Side-chain swaps in a minibinder against L-fucose mutarotase

The target is L-fucose mutarotase, an enzyme that interconverts the alpha and beta forms of L-fucose. The site lies mainly along a helix near the start of the chain shown, together with the preceding loop and the end of another helix.

Target sequence: MITYRLLHPEILAGLAAAGHGAQVLIADALYPHSTGVPAPAARVHLNLRPGLVAARDVLEVVADTVHIEAAVYMADADGGESEPVREYRGLLGSHRHGGDQEVAWSGLERTDFYAACRRPDVCMLVATGETRPYANLLLRIGVP

Starting binder, 64 residues: SEREYQRAKAFIRRVLRRYFRRQVAEIRAEGGSEGEIRRVAREVEELLAEALALLRRWYEARNQ

Predicted structure:
Amino acid sequence: MITYRLLHPEILAGLAAAGHGAQVLIADALYPHSTGVPAPAARVHLNLRPGLVAARDVLEVVADTVHIEAAVYMADADGGESEPVREYRGLLGSHRHGGDQEVAWSGLERTDFYAACRRPDVCMLVATGETRPYANLLLRIGVP
Amino acid sequence: SEREYQRAKAFIRRVLRRYFRRQVAEIRAEGGSEGEIRRVAREVEELLAEALALLRRWYEARNQ
């Protein structure tokens, strides 16, 4: 089976520069892309039109390229996982590299999620065309 | 730091080398030509140069 491979030079460079412990946001179309991450963070816009590029496709490519130490999702209004977030959890479970550690998985309600995404160690935002609400995912890049 | 920058460069090279090896394997499995392999090699070199240039700019911006 042909697996996804990262060919986007800005994302590749951003992941390389992130290194161990830095964070990357995969943002849905509703996220405030210009103001929702620190000013120095790289902003990669893949939001061509509604639904394209899908957030799960970006996650697959990132998970194939680097080890993900932790993932924080934006909780929905009921405090649970949205449909896209459930897709992400399943994808992360199947893309575990040969490392011994599981991806630490947690959720934050919207206001706390915005605060987490503004921390100084958030180094890159990838803006997607994902139109389903509560579809944001904040990743911490780990050591393989 | 200079050490982190060198590690990031090595990471980009490793990812693209893995991609190249996979592309070559697929080309050969489908009966592709050596010309096709050479074309992919040139494309990978161009992508590497672009990614390294972006990495340098990113490091310069963050270290100012």
């Amino acid at each position: 089976m042909i697996t996804y491979r990262l060919l986007h030079p800005e994302i590749l460079a951003g992941l390389a520069a992130a290194g161990h412990g830095a964070q990357v946001l995969i943002a849905d179309a509703l996220y405030p892309h210009s103001t929702g991450v620190p000013a120095p963070a790289a902003r990669v816009h893949l939001n061509l039109r509604p639904g394209l590029v899908a957030a799960r496709d970006v996650l697959e490519v990132v998970a194939d390229t680097v080890h993900i130490e932790a993932a924080v999702y934006m909780a929905d209004a009921d405090g649970g996982e949205s449909e896209p977030v459930r897709e992400y959890r399943g994808l992360l479970g199947s893309h575990r590299h040969g490392g011994d550690q599981e991806v630490a998985w947690s959720g934050l309600e919207r206001t706390d999620f915005y605060a987490a995404c503004r921390r100084p160690d958030v180094c890159m935002l990838v803006a997607t065309g994902e139109t389903r609400p509560y579809a944001n995912l904040l990743l911490r890049i780990g050591v393989p | 730091s200079e050490r982190e920058y060198q590690r990031a460069k090595a990471f980009i090279r490793r990812v693209l080398r893995r991609y190249f090896r996979r592309q070559v394997a697929e080309i050969r499995a489908e009966g592709g030509s050596e010309g096709e392999i050479r074309r992919v090699a040139r494309e990978v070199e161009e992508l590497l140069a672009e990614a390294l240039a972006l990495l340098r700019r990113w490091y310069e911006a963050r270290n100012q």

Every structure here, like every rise, fall or lack of change in binding, is a computational estimate rather than a measurement. Each candidate is made from and compared with the parent sequence, the best design up to that point.

Q: What do V15L and R18Y, in the binder's first helix, do to the predicted strength of the complex?

A: They weaken it greatly, so the starting binder remains the parent. There, Val15 rests against target Leu12 and Thr65, and Arg18 hydrogen-bonds to the backbone of target Asp64. The candidate cannot be placed reliably, so crowding by leucine and loss of that bond are only possible explanations.

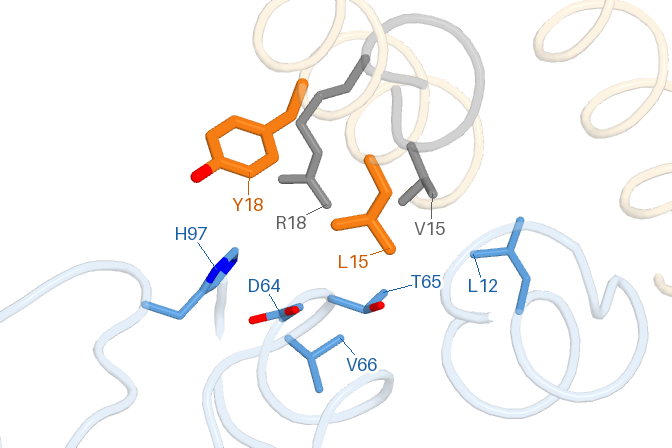
V15L and R18Y near target Leu12, Asp64 and Thr65, with old side chains gray, new ones orange and target residues blue. Here and below, any dashes link polar atoms that lie close in one sampled model; the text goes by what most predictions agree on, which may be fewer bonds.

Q: Is the candidate with I12T and E50P predicted to be a poorer binder than the parent sequence?

A: Yes, poorer, and it is dropped. Binder Ile12 normally meets target Leu12 and Ala16, while Glu50 lies against target Pro9. The new arrangement is uncertain, but threonine offers less nonpolar surface, and proline may distort the second helix.

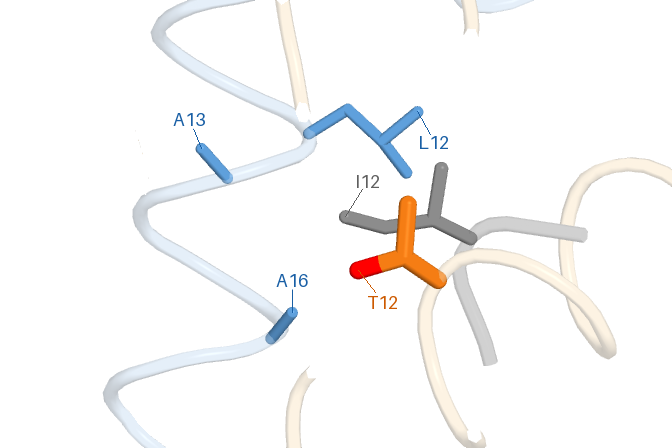
I12T beside target Leu12, Ala13 and Ala16.

Q: With W58I and Y59F in its second helix, would the binder be expected to hold the target more firmly?

A: Yes, more firmly, and this becomes the parent sequence. Binder position 58 trades tryptophan's contact with target Ala17 and Ala42 for isoleucine's with Ala13 and Ala17. Phe59 settles against target Ala17, which tyrosine only grazes, and binder Arg62 gains a hydrogen bond to that alanine's backbone. Together, the wholly nonpolar replacements may suit this alanine-rich surface better.

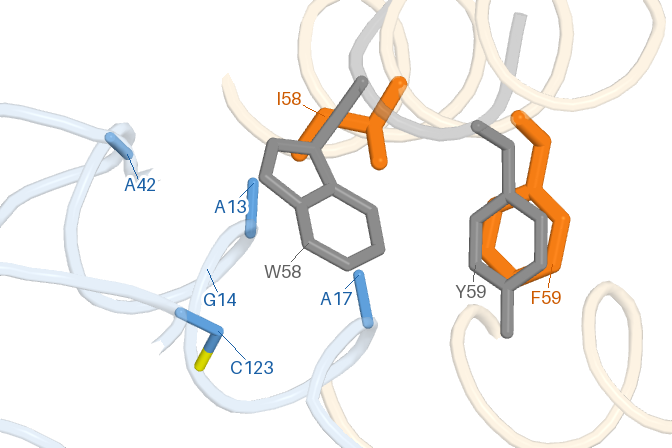
W58I and Y59F with target Ala13, Ala17 and Ala42.

Q: Is the computed effect of R22W with L54A on affinity enhancing, neutral or detrimental?

A: Enhancing, and both swaps are carried forward. In the binder's first helix, Arg22 puts a positive charge near target Arg5, whereas Trp22 lies against target Thr3 and Arg5. In the second, Ala54 keeps leucine's contact with target Glu10 but gives up Pro9. Relief of charge repulsion is plausible, though neither swap is tested alone.

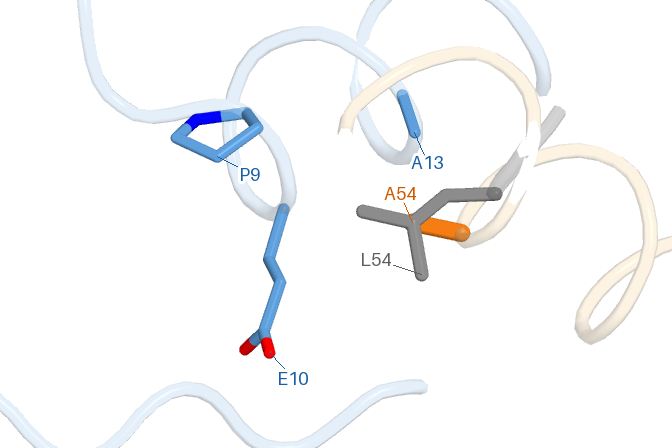
L54A next to target Pro9, Glu10 and Ala13.

Q: Which direction does predicted affinity move with W22E?

A: Upward, giving a new parent sequence. Glu22 replaces tryptophan's packing with a salt bridge to target Arg5, suggesting that an opposite charge serves better here than a broad ring. Binder Arg18, Glu26 and Leu47 also pick up contacts with target Arg5, Met1 and Leu7, respectively, while binder Phe11 loses touch with target Leu12.

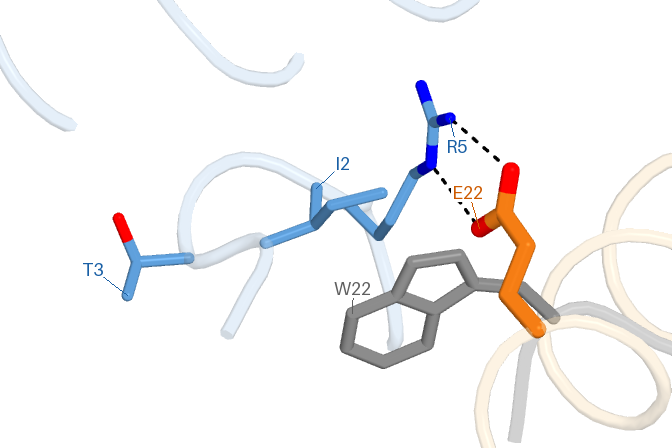
W22E with target Ile2, Thr3 and Arg5.

Q: Does modelled binding survive E22R and L47I intact?

A: No, it weakens, and the parent stays. Arg22 turns the salt bridge with target Arg5 into a meeting of like charges, and binder Arg18 and Glu26 lose their packing against the target. In the second helix, Ile47 reaches target Leu7 as leucine does, making the charge reversal the likelier cause.

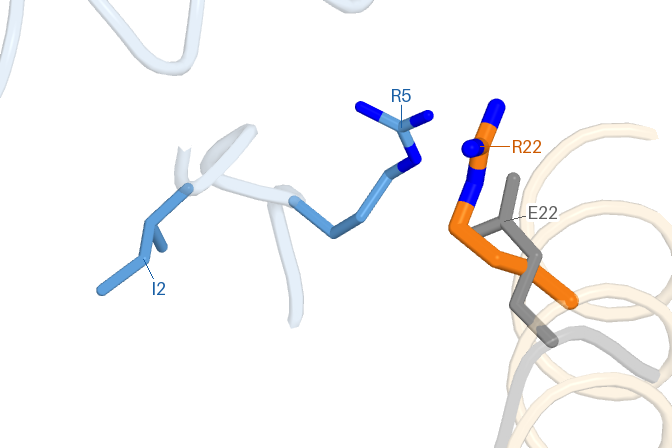
E22R beside target Ile2 and Arg5.

Q: What does F11S do to the computed strength of the complex?

A: It weakens it, and the swap is not kept. From the binder's first helix, Phe11 spans target Ala16, Thr65 and Val66, whereas serine only brushes Ala16. A small polar side chain probably leaves this largely nonpolar patch uncovered.

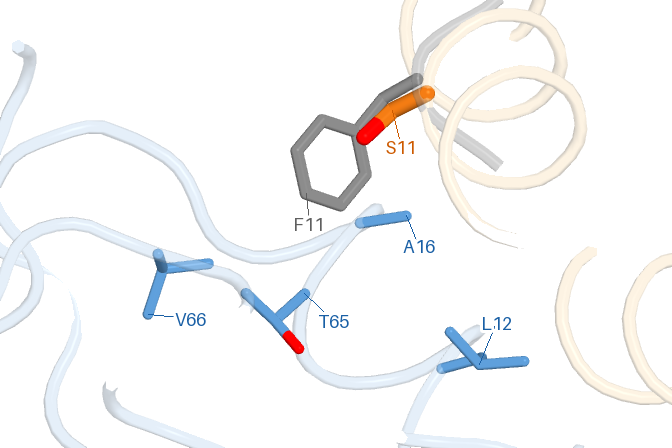
F11S among target Leu12, Ala16, Thr65 and Val66.

Q: Is the candidate with A54L and F59D expected to bind less well than the parent sequence?

A: Yes, less well, so it is set aside. Leu54 regains target Pro9 alongside Glu10, but Asp59 loses phenylalanine's hold on target Ala17 and finds no lasting partner. Replacing a ring with a charge beside that alanine may outweigh the packing gained here and elsewhere.

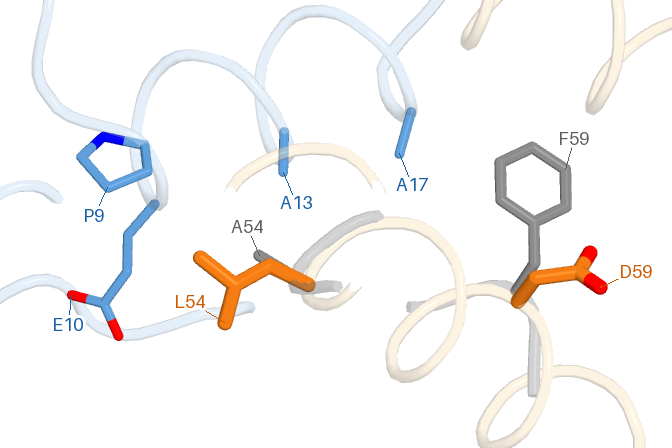
A54L and F59D with target Pro9, Glu10 and Ala17.

Q: Would Q6E and E26R give the binder a firmer predicted grip?

A: No, it holds about as firmly as before, and the parent is retained. Both lie in the binder's first helix, where position 6 has no stable target partner with either side chain. Arg26 only skims target Met1, against which Glu26 rests, so that contact seems to matter little.

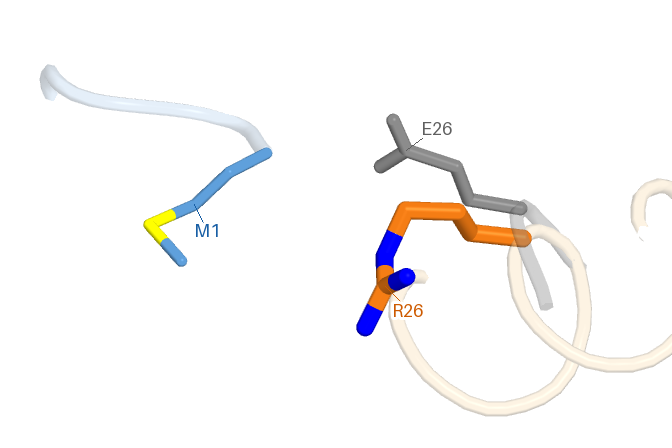
E26R near target Met1.

Q: How does L47T classify for predicted affinity: enhancing, neutral or detrimental?

A: Neutral, and the parent keeps Leu47. Leucine leans on target Leu7, while the smaller threonine makes only glancing contact with target Leu7 and Pro9. Close packing at this position appears dispensable.

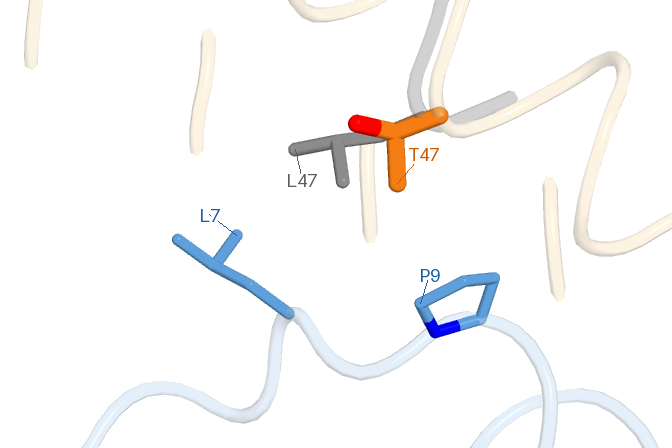
L47T beside target Leu7 and Pro9.

Q: Which way does computed affinity move with R18K and A51M?

A: Sharply downward, leaving the parent in place. Lys18 loses arginine's salt bridge to target Asp64 and its packing against target Arg5, yet stays near the latter's positive charge. In the second helix, Ala51 touches target Pro9, while Met51 also reaches Leu7 and Leu12. Binder Leu16 loses target Leu12, so crowding, the missing bridge or both could be responsible.

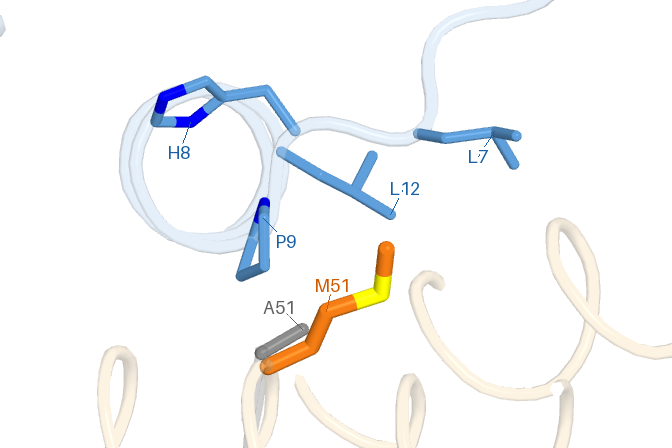
A51M among target Leu7, Pro9 and Leu12.

Q: Does predicted binding come through L16H and E22Q intact?

A: No, it weakens greatly, and neither swap is kept. Leu16, in the binder's first helix, sits against target Leu12, which the more polar histidine hardly reaches. Gln22 offers target Arg5 a hydrogen bond in place of a salt bridge. Nonpolar packing and charge attraction probably both suffer.

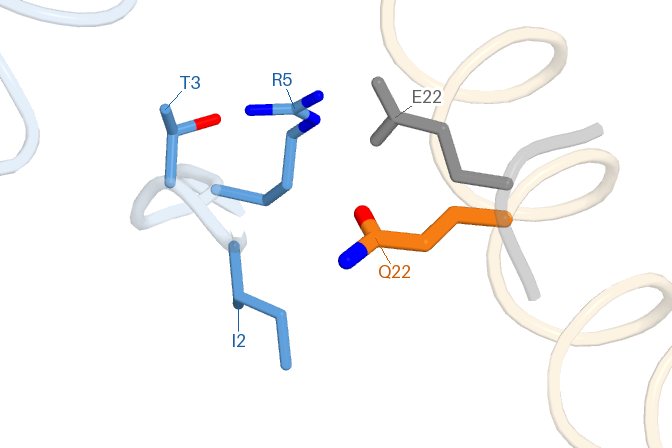
E22Q with target Ile2, Thr3 and Arg5.

Q: What do I12H and E22Y do to the modelled strength of the complex?

A: They weaken it severely, so the parent stands. No dependable bound structure emerges, leaving the new contacts unknown. Histidine may be a poor substitute for Ile12 against target Leu12 and Ala16, and tyrosine lacks the charge that pairs Glu22 with target Arg5.

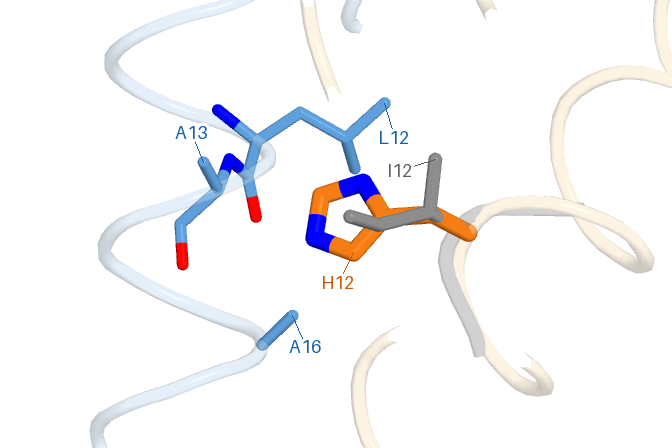
I12H, with the candidate laid onto the parent's pose, near target Leu12, Ala13 and Ala16.

Q: Is the candidate with E22Q and F59G a poorer predicted binder than the parent sequence?

A: Yes, and it is discarded. Gln22 again reduces the salt bridge with target Arg5 to a hydrogen bond, and Gly59 has no side chain to cover target Ala17. Either loss could contribute, as could glycine's tendency to loosen helices.

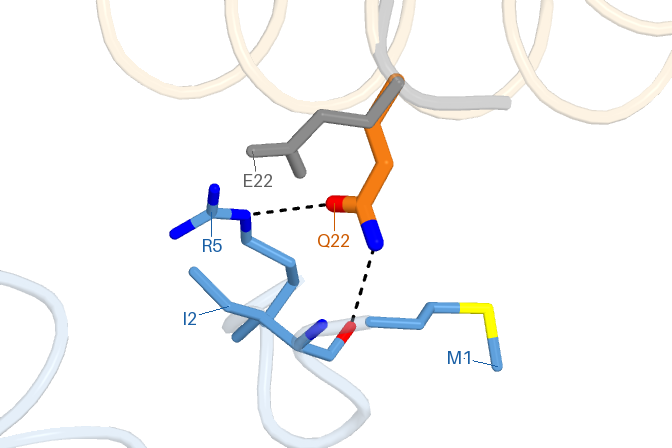
E22Q beside target Met1, Ile2 and Arg5.

Q: Given E22K and L47I, would the binder be expected to hold on more firmly?

A: No, less firmly, and the parent is unchanged. Ile47 preserves contact with target Leu7, but Lys22 confronts target Arg5 with a like charge, and binder Arg18 loses its bridge to target Asp64. As with arginine at position 22, charge reversal is the likely problem.

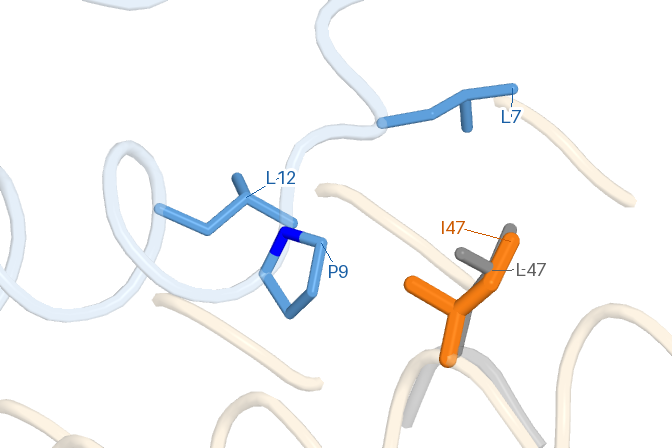
L47I with target Leu7, Pro9 and Leu12.

Q: Are E22Q and R62W together enhancing, neutral or detrimental for computed affinity?

A: Detrimental, so they go no further. Near the end of the second helix, Trp62 exchanges arginine's hydrogen bond to the target Ala17 backbone for contact with target Pro40, Pro120 and Cys123. Gln22 hydrogen-bonds to target Arg5 without a salt bridge, and binder Arg18 lets go of target Arg5 and Asp64. The added packing apparently cannot repay these losses.

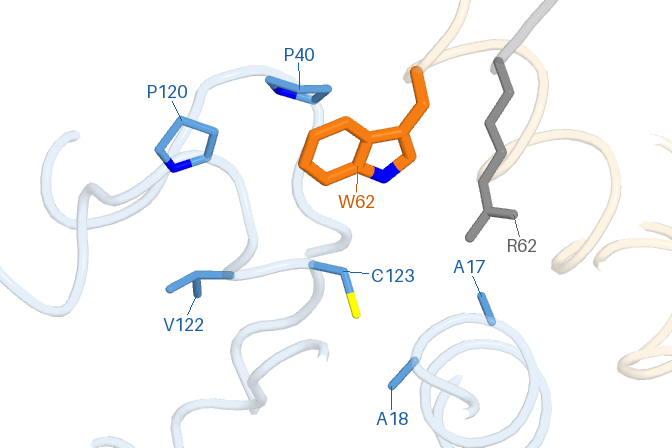
R62W near target Ala17, Pro40, Pro120 and Cys123.

Q: Where do E22R and A51S take the predicted affinity?

A: Far downward, and the parent remains. Arg22 again replaces attraction to target Arg5 with repulsion. Ser51 touches target Pro9 as alanine does, so the contacts do not fully explain the size of the drop. Burying a hydroxyl against a nonpolar surface may add a cost.

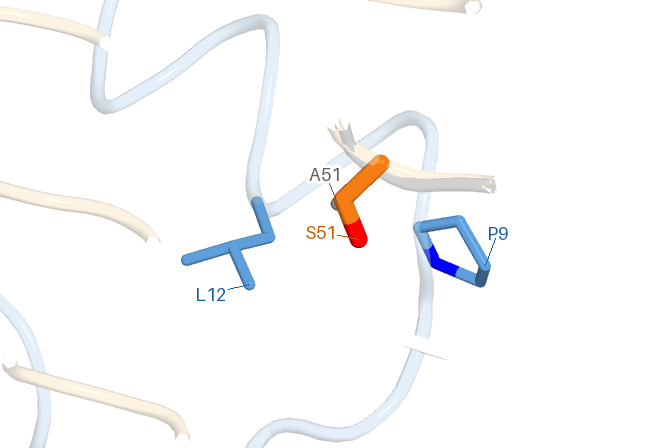
A51S beside target Pro9 and Leu12.

Q: Does modelled binding stay intact with A8F and A51Y?

A: No, it falls steeply, and both swaps are rejected. In the parent, Ala8 of the first helix meets target Ala16, and Ala51 meets target Pro9. The candidate's placement is unreliable, but large rings in either small space could hold the proteins apart.

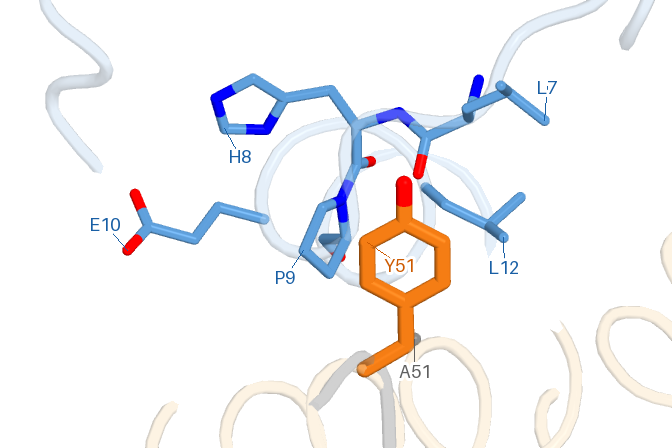
A51Y, with the candidate laid onto the parent's pose, near target Leu7, Pro9 and Leu12.

Q: What do E26V and R62I do to the predicted strength of the complex?

A: They weaken it greatly, and the parent is kept. Val26 loses target Met1, and Ile62 cannot make arginine's hydrogen bond to the backbone of target Ala17. Since position 26 tolerates arginine, suspicion falls on R62I, although valine's poor fit in helices may also matter.

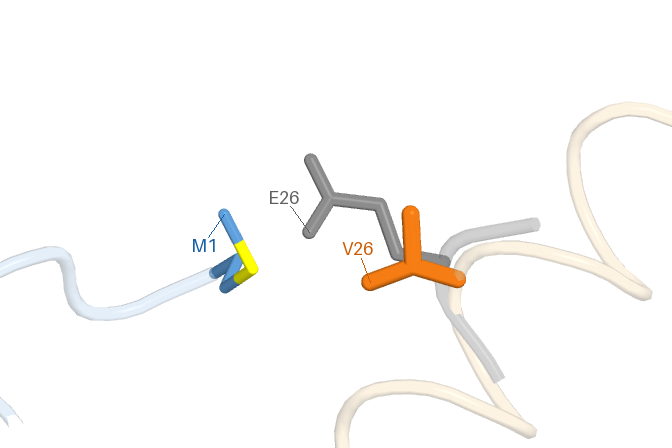
E26V near target Met1.

The best design overall carries R22E, L54A, W58I and Y59F. It is predicted to bind far better than the start, with a confidently modelled interface.

Final binder: SEREYQRAKAFIRRVLRRYFREQVAEIRAEGGSEGEIRRVAREVEELLAEALAALRRIFEARNQ

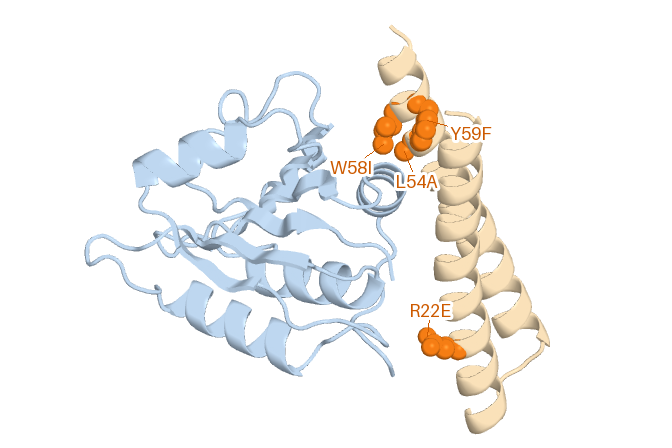
The whole final complex, with the target pale blue, the binder pale orange and side chains that differ from the start as orange spheres.

For this target, the predictions favor a nonpolar binder face flanked by matched polar groups. Binder Phe11, Ile12, Val15 and Leu16 cover the patch around target Leu12 and Ala16, while binder Ile58 and Phe59 cover target Ala13 and Ala17. Glutamate is favored at binder position 22, facing target Arg5, and arginines at 18 and 62, reaching target Asp64 and the Ala17 backbone. Single swaps support Phe11 and Glu22; the other preferences are inferred from pairs.

The predictions also favor keeping alanine at binder positions 8, 51 and 54, and allow some latitude at 6, 26 and 47. They argue against a positive charge at 22, polar replacements at 11, 12, 16 or 59, and bulky additions that gain packing at the expense of the salt bridges or the backbone hydrogen bond.